# Variants of a minibinder against a CYTH domain-containing protein

The target is a CYTH domain-containing protein from the Parcubacteria group.

Target sequence: MFEVEFRSRFSKEKYDALKAYLEQHAENLGEDNKDCYYYIFPDKLLKAVNNLSQKTAKLSLKFNRIGDGAVFPETEFYFPAEQFDNARRLLDGLNLPVKVMHGPQQRINYRYKDCELALKYSDAWGYHLEIEQMINSKDGQPMAEAHIHQVAMELGVQLMSEEELKEFTRQAESKA

Starting binder sequence: MSEVVSFRSKRTGRTYLAFPLDSPDVPEYDPDDPKIVILDVHTRNPSDFTPEEARETAARLRD

This is the structural model for those sequences.
């Protein structure tokens, strides 16, 4: 299984319109509100996530690496939400020389036209939408991209280019 | 499933997707004036064409 994902950012006014549209025309999969701490390394990202909606917690480590066809494992460790403060104290006790970004994230998940959508807000990331489709093989990627683009047209949102997404991420991380 | 075509420009190396605009939920949808979307996959800048225009444009982009 492979995922094809694109993002769009917009104003609060568009966010409110999208929410109203999706409540009428999509399947609401539930809220997924999170309190997130991001430990930002030059070559990897460590997240400590308290999922307030699901009452779960996790640590997630994802490597950023540039290379032809290179795939880096993402390692996640789930644990009871009541241990979240202990996990944060453990990480803080390491005195890591990295930038730590903190921010709550509002998230509502939808299923729309065979896509999973995450309608999001946080202070660092602003109002934005993720549109994702799972595919069985990489050969399906052109069809998934075309389909996601048509869904974006239905919703009246503009998908970010790879360069725009890099800049969006940089701006969000600098606000920590 | 409608036809989705992926192709590359020899001159620039850019990759494009061409697909029909066939969802009635798109505000610009018109069954009496069907369009083909051509999309630069890197910039995500789409353009809509008649089928004839799309064939001509795809031919130019491939060269």
């Amino acid at each position: 299984m492979f995922e094809v994902e694109f993002r769009s950012r917009f104003s609060k006014e568009k966010y409110d319109a999208l929410k109203a549209y999706l409540e009428q025309h999509a399947e609401n999969l539930g809220e997924d509100n999170k309190d997130c701490y991001y430990y930002i390394f030059p070559d990897k990202l460590l997240k400590a996530v308290n999922n307030l909606s699901q009452k779960t917690a996790k640590l997630s480590l994802k490597f950023n690496r540039i290379g032809d066809g290179a795939v880096f494992p993402e390692t996640e460790f789930y644990f009871p939400a009541e241990q979240f403060d202990n996990a944060r104290r453990l990480l803080d006790g390491l005195n890591l020389p990295v930038k730590v970004m903190h921010g709550p994230q509002q998230r509502i998940n939808y299923r729309y036209k065979d896509c999973e959508l995450a309608l999001k807000y946080s202070d660092a990331w602003g109002y934005h939408l993720e549109i994702e489709q799972m595919i069985n093989s990489k050969d399906g990627q052109p069809m998934a991209e075309a389909h996601i683009h048509q869904v974006a047209m239905e919703l009246g949102v503009q998908l970010m280019s790879e360069e725009e997404l890099k800049e969006f991420t940089r701006q969000a991380e600098s606000k920590a | 499933m409608s036809e989705v075509v992926s192709f590359r420009s020899k001159r620039t190396g850019r990759t494009y997707l061409a697909f029909p605009l066939d969802s009635p939920d798109v505000p610009e949808y018109d069954p009496d004036d069907p369009k083909i979307v051509i999309l630069d996959v890197h910039t995500r800048n789409p353009s809509d064409f008649t089928p004839e225009e799309a064939r001509e444009t795809a031919a130019r982009l491939r060269d």

All structures and binding effects described here are computed predictions, and experiments might show otherwise.

## 1. Leu21→Met/Arg44→Leu

In the starting binder, the first incumbent, loop residue Leu21 rests on target Gln150 and Met153. Arg44, in strand 4, touches target Phe6 and Ser161 and forms a salt bridge with Glu145. The variant shows far poorer predicted binding and is discarded. No reliable complex emerges, and neither mutation can be blamed individually.

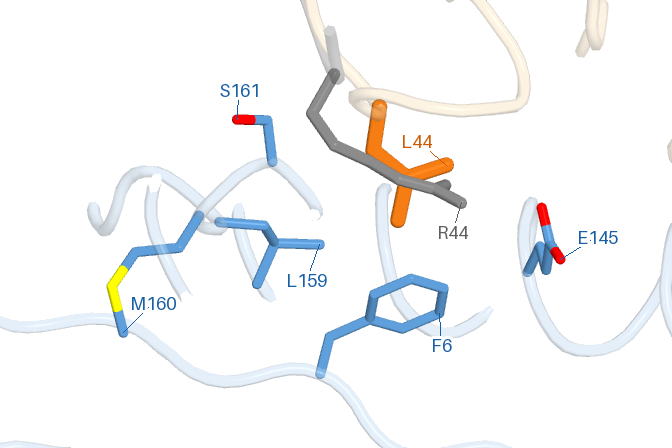
Arg44→Leu overlaid on the incumbent's pose near target Phe6, Glu145 and Ser161, with the old side chain gray, the new one orange and target residues blue. The close-ups each come from a single predicted structure, whose polar contacts are dashed; some don't hold up in repeat predictions, and the text doesn't count them.

## 2. Val4→Ala/Asp25→Pro

Both binder positions lie in loops. Val4 sits against target Pro142, Met143 and Ala146, while Asp25 pairs with target Lys113 and touches the like-charged Glu154. This form is predicted to grip the target far less tightly, so the incumbent stands. Its placement is uncertain; reduced nonpolar bulk, the missing charge or proline's backbone constraint could each contribute.

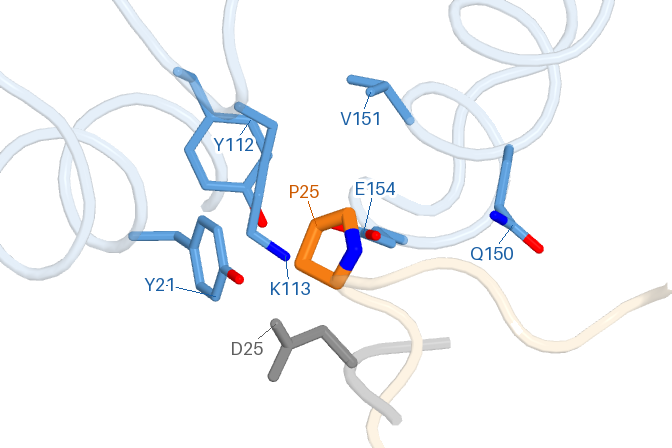
Asp25→Pro overlaid on the incumbent's pose near target Lys113, Gln150 and Glu154.

## 3. Val4→Ser

Here binder Val4, which covers target Pro142, Met143 and Ala146, changes alone. The mutation is computed to be strongly affinity-reducing and is rejected. No dependable binding mode is found. Serine is smaller and polar, and probably makes a poor substitute for valine's methyl groups on this nonpolar patch.

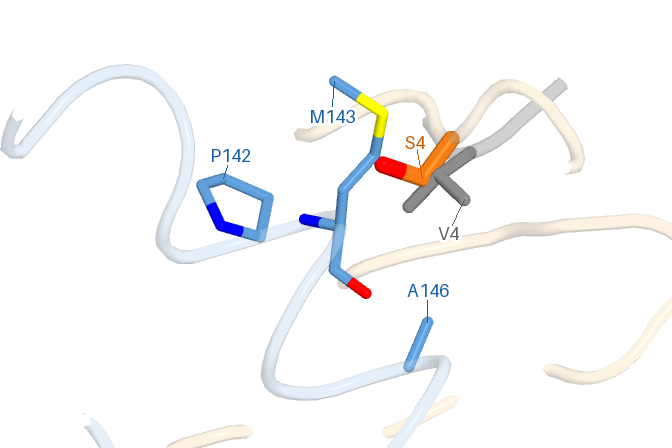
Val4→Ser overlaid on the incumbent's pose beside target Pro142, Met143 and Ala146.

## 4. Phe19→Tyr

Phe19, in the binder's strand 2, lies against target Ala146 and His149. With tyrosine, predicted binding goes down sharply, and phenylalanine stays. The new contacts cannot be assigned, but the only addition is a hydroxyl, which may lack room or a hydrogen-bond partner against the target helix.

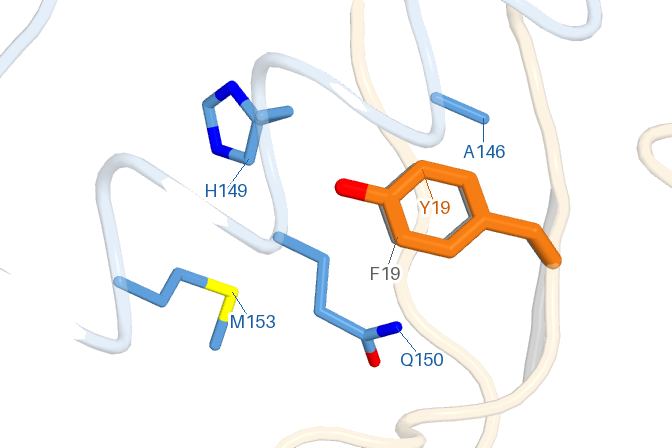
Phe19→Tyr overlaid on the incumbent's pose near target Ala146, His149, Gln150 and Met153.

## 5. Arg44→Gln

Binder Arg44 contacts target Phe6 and Ser161 and pairs with Glu145. The Arg44→Gln variant shows better predicted binding and becomes the incumbent. Gln44 gives up the salt bridge but keeps the other contacts, adds packing against target His149 and Met160, and hydrogen-bonds to His149. Elsewhere, binder Phe19 loses contact with target His149, and binder Ser23 loses its backbone hydrogen bond to target Gln150. The shorter, neutral amide apparently fits well enough to outweigh these losses. The leucine of variant 1 could not supply its side-chain hydrogen bond.

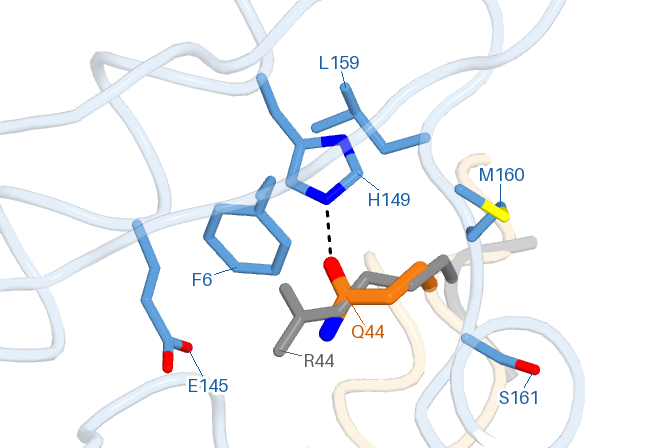
Arg44→Gln with target Phe6, Glu145, His149, Met160 and Ser161.

## 6. Ser23→Pro/Asn45→Arg

Binder loop residue Ser23 touches target Gln150 and Glu154, hydrogen-bonding to the latter. Asn45, in strand 4, only grazes target Gln158. This form is expected to hold the target much less tightly and is dropped. It has no well-defined position on the target. Proline removes the hydroxyl and may distort the loop, although the bulky arginine could also interfere.

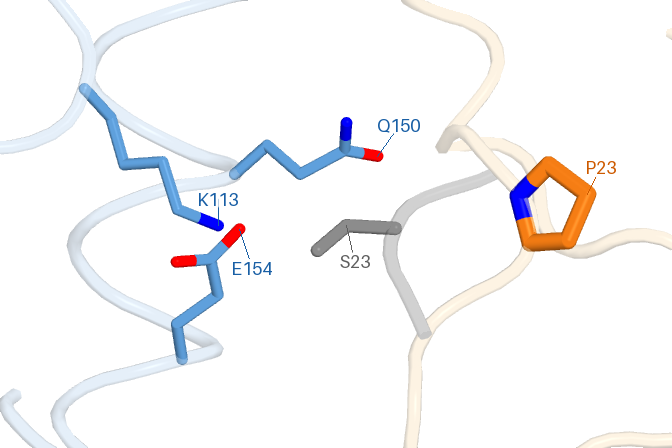
Ser23→Pro overlaid on the incumbent's pose near target Lys113, Gln150 and Glu154.

## 7. Asp22→Tyr/Ser23→Asp

In the same binder loop, Asp22 makes backbone and side-chain hydrogen bonds with target Gln150, while Ser23 bonds to target Glu154. The pair of mutations is predicted to reduce affinity greatly, leaving the incumbent in place. No trustworthy complex results. Tyrosine might disrupt the bonding to Gln150, or aspartate might repel Glu154; this variant cannot separate the two.

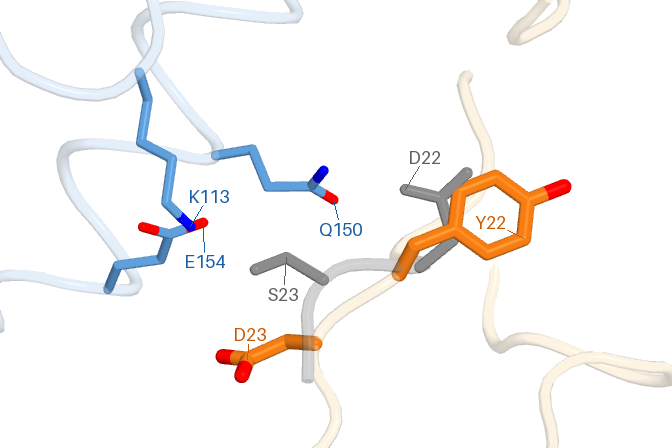
Asp22→Tyr/Ser23→Asp overlaid on the incumbent's pose near target Lys113, Gln150 and Glu154.

## 8. Leu21→Phe

In the incumbent, loop residue Leu21 only brushes target Gln150 and Met153. With phenylalanine, modelled binding falls steeply, and leucine is retained. The variant cannot be placed reliably, and such light contacts do not explain so large a loss. The rigid ring may crowd the helix or reshape the binder's loop.

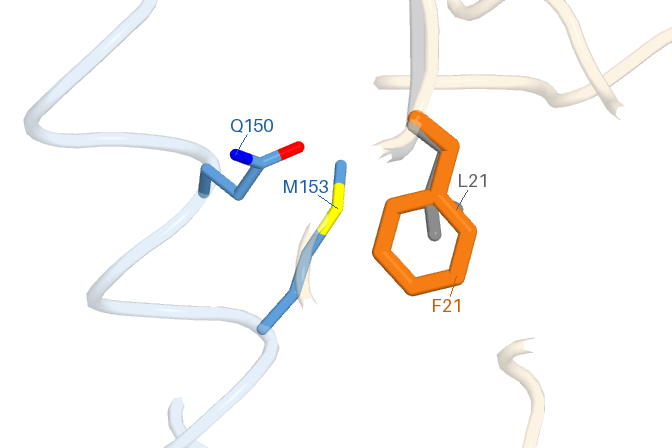
Leu21→Phe overlaid on the incumbent's pose beside target Gln150 and Met153.

## 9. Phe19→Gln

Binder Phe19 now rests on target Ala146 alone. The Phe19→Gln variant shows much poorer computed binding and is set aside. Its interface is unresolved. Since tyrosine also fares badly, the position seems to need a hydrophobic side chain without a polar tip.

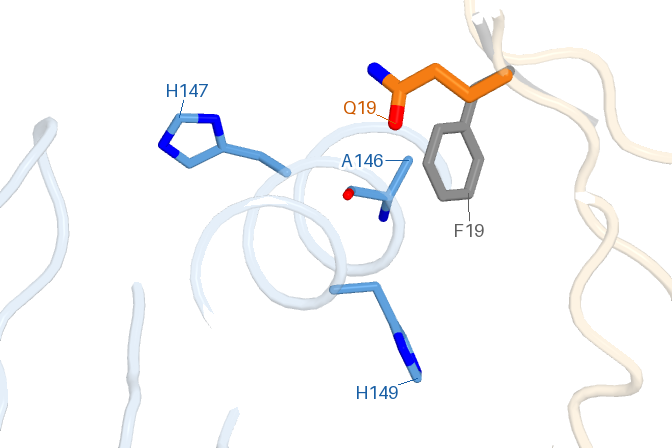
Phe19→Gln overlaid on the incumbent's pose near target Ala146, His147 and His149.

## 10. Leu39→Tyr

Leu39, in the binder's strand 3, leans on target His149. The tyrosine form is predicted to grip far more weakly and is not kept. No convincing bound arrangement appears, perhaps because the space beside His149 cannot accommodate a long aromatic side chain.

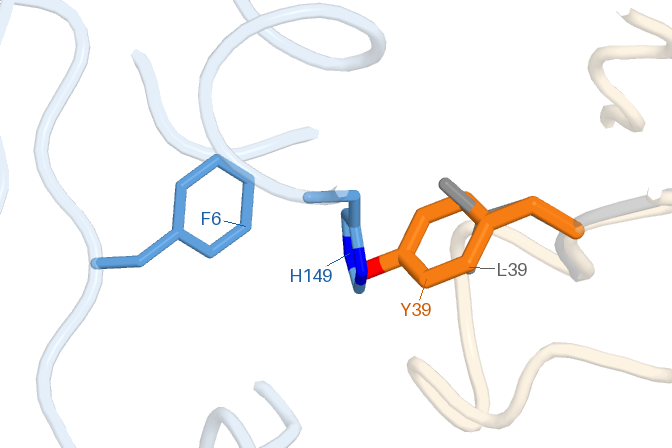
Leu39→Tyr overlaid on the incumbent's pose beside target Phe6 and His149.

## 11. Val26→Asp/Val41→Gly

Of these two binder loop valines, Val26 lies against target Met153 and Glu154, and Val41 scarcely reaches target Glu145. Together the mutations are modelled as strongly affinity-reducing, and both are rejected. The bound geometry is uncertain. Aspartate would put a negative charge beside Glu154 and the nonpolar Met153, while glycine may loosen its own loop.

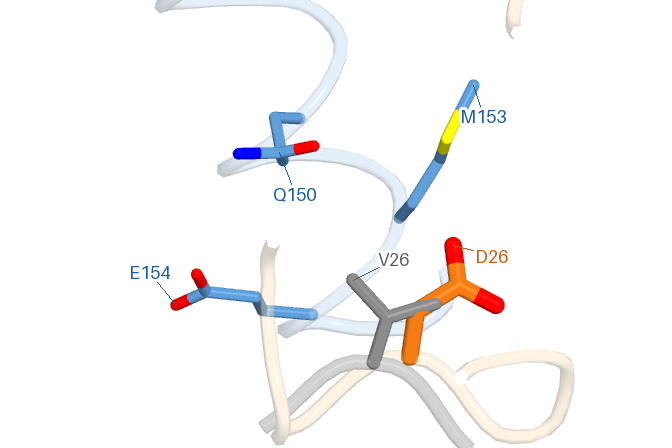
Val26→Asp overlaid on the incumbent's pose near target Gln150, Met153 and Glu154.

## 12. Thr15→Arg/Val41→Met

Binder Thr15, in strand 2, has no persistent target contact, and Val41 has only its glancing one with target Glu145. Predicted binding goes up, and both mutations join Gln44 in the incumbent. Arg15 forms a salt bridge with Glu145, and Met41 packs against the same residue. Binder Leu17 gains contact with target Ala146, while Gln44 exchanges its contact with target Ser161 for one with Leu159 and a backbone hydrogen bond to Gln158. Restoring a positive partner for Glu145 and extending the packing around it may both help, but their shares are unknown.

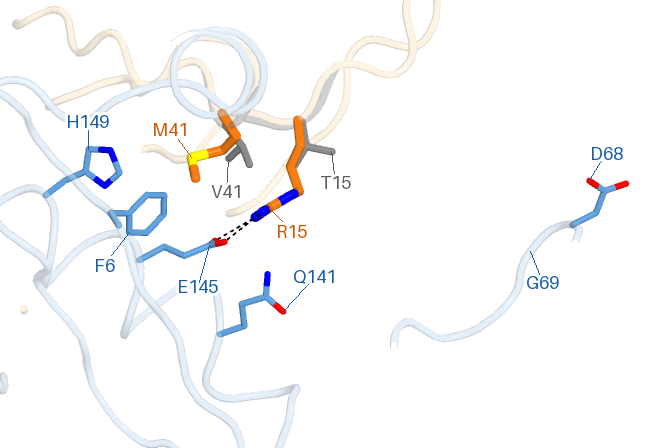
Thr15→Arg/Val41→Met with target Phe6, Gln141, Glu145 and His149.

## 13. Leu17→Pro/Ser23→Asn

Leu17, in the binder's strand 2, covers target Pro142, Glu145 and Ala146; Ser23 meets target Gln150 and Glu154. The variant shows far weaker predicted binding, and the incumbent remains. No reliable contacts can be read. Proline lacks the backbone NH used in strand pairing and plausibly disturbs the sheet, though an effect of asparagine cannot be excluded.

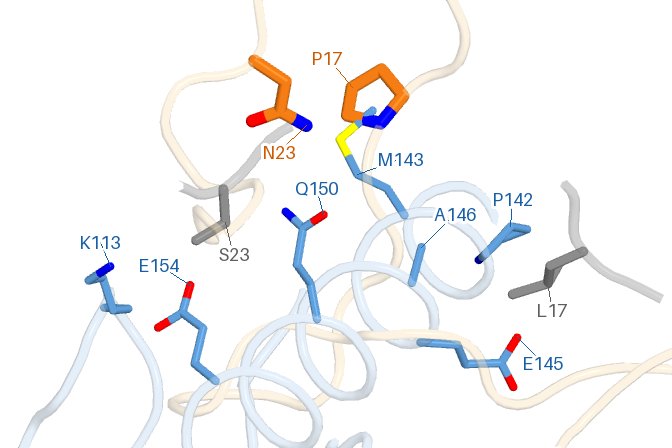
Leu17→Pro/Ser23→Asn overlaid on the incumbent's pose near target Pro142, Glu145, Ala146, Gln150 and Glu154.

## 14. Ser23→Asp

Binder Ser23, hydrogen-bonded to target Glu154, now changes alone. This form is expected to grip about as tightly as the incumbent, which keeps its serine. Asp23 gains a salt bridge with target Lys113 and a backbone hydrogen bond to target Gln150, which binder Phe19 now also touches. However, the bond to Glu154 gives way to a close approach of like charges, and these effects may cancel. The result points toward Asp22→Tyr as the main liability in variant 7, although the backgrounds differ.

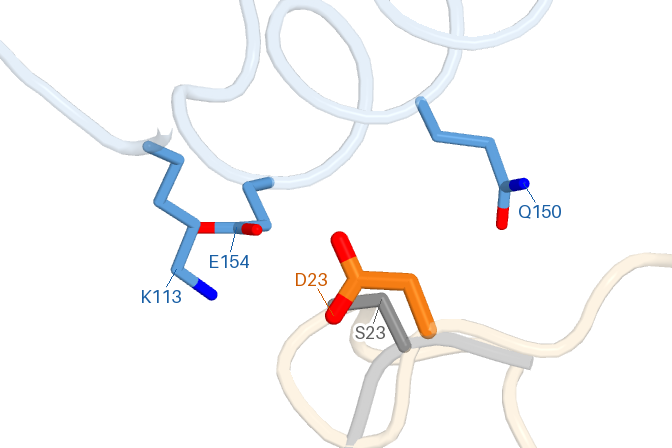
Ser23→Asp with target Lys113, Gln150 and Glu154.

## 15. Val26→Asn

Binder Val26 spans target Met153 and Glu154. The mutation is predicted to be affinity-reducing and is not carried forward. Asn26 keeps only the Met153 contact. Binder Ser23 also stops packing against Glu154, and binder Gln44 and Asn45 lose hydrogen bonds to target Gln158. A polar side chain probably seats this loop less well than valine, consistent with the larger loss in variant 11.

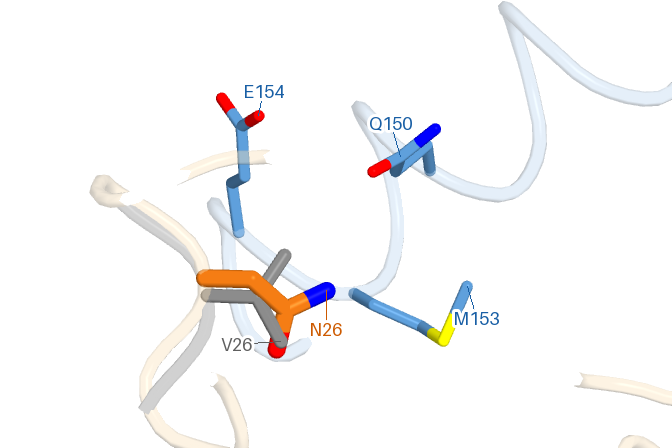
Val26→Asn with target Gln150, Met153 and Glu154.

## 16. Leu39→Val/Asp48→Val

Binder Leu39 contacts target His149, whereas Asp48, in strand 4, makes no lasting contact with the target. Computed binding rises, and the variant becomes the incumbent. Val39 still touches His149, binder Phe19 and Gln44 pick up packing against that histidine, and Val48 lightly meets target Met153. A smaller residue at 39 may let its neighbors settle around His149, in keeping with the result for tyrosine. Removing the charge at 48 could also contribute, and neither mutation is tested alone.

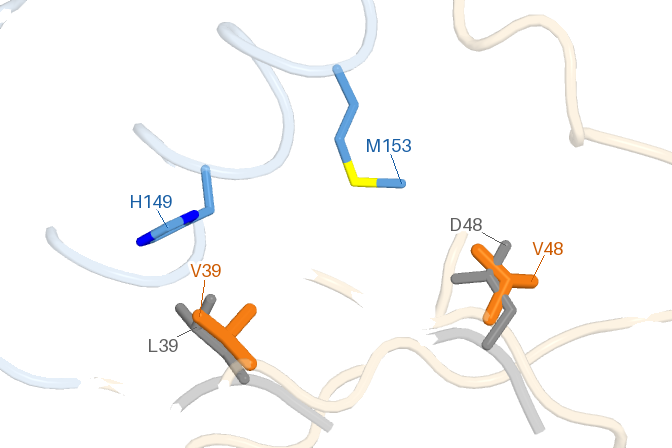
Leu39→Val/Asp48→Val with target His149 and Met153.

## What the predictions favor

The best design carries Thr15→Arg/Leu39→Val/Val41→Met/Arg44→Gln/Asp48→Val. It is predicted to bind far better than the starting binder, with a confidently modelled interface.

Best binder sequence: MSEVVSFRSKRTGRRYLAFPLDSPDVPEYDPDDPKIVIVDMHTQNPSVFTPEEARETAARLRD

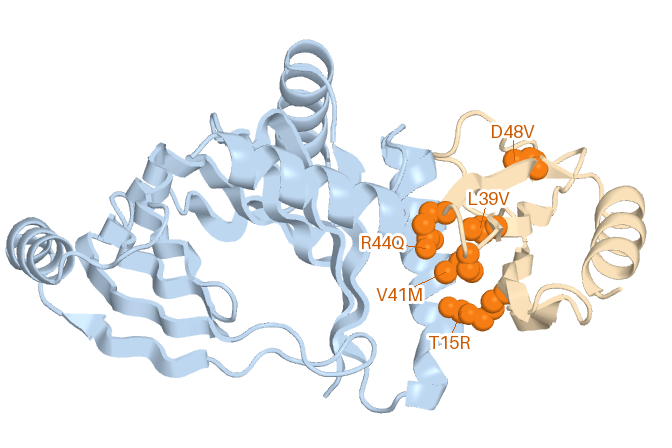
The whole final complex, with the target pale blue, the binder pale orange and side chains that differ from the start as orange spheres.

The predictions favor nonpolar side chains along the target helix from Pro142 to Glu154. Binder Val4 and Leu17 cover the patch around target Pro142 and Ala146, binder Phe19 and a compact aliphatic residue at 39 meet target His149, and binder Val26 rests on target Met153.

Around this core, they favor matched polar partners. Glutamine at binder position 44, the only improvement isolated by a single mutation, hydrogen-bonds to target His149 and lies against Phe6, Leu159 and Met160. Binder Arg15 and Met41, favored as a pair, give target Glu145 a countercharge and a packing surface. Binder Asp22, Ser23 and Asp25 engage target Gln150, Glu154 and Lys113 respectively, with aspartate also tolerated at 23.

The predictions disfavor polar replacements at binder positions 4, 19 and 26 and aromatic bulk at 21 and 39. Proline at 17, 23 or 25 and tyrosine at 22 also look best avoided, though that evidence comes only from paired mutations.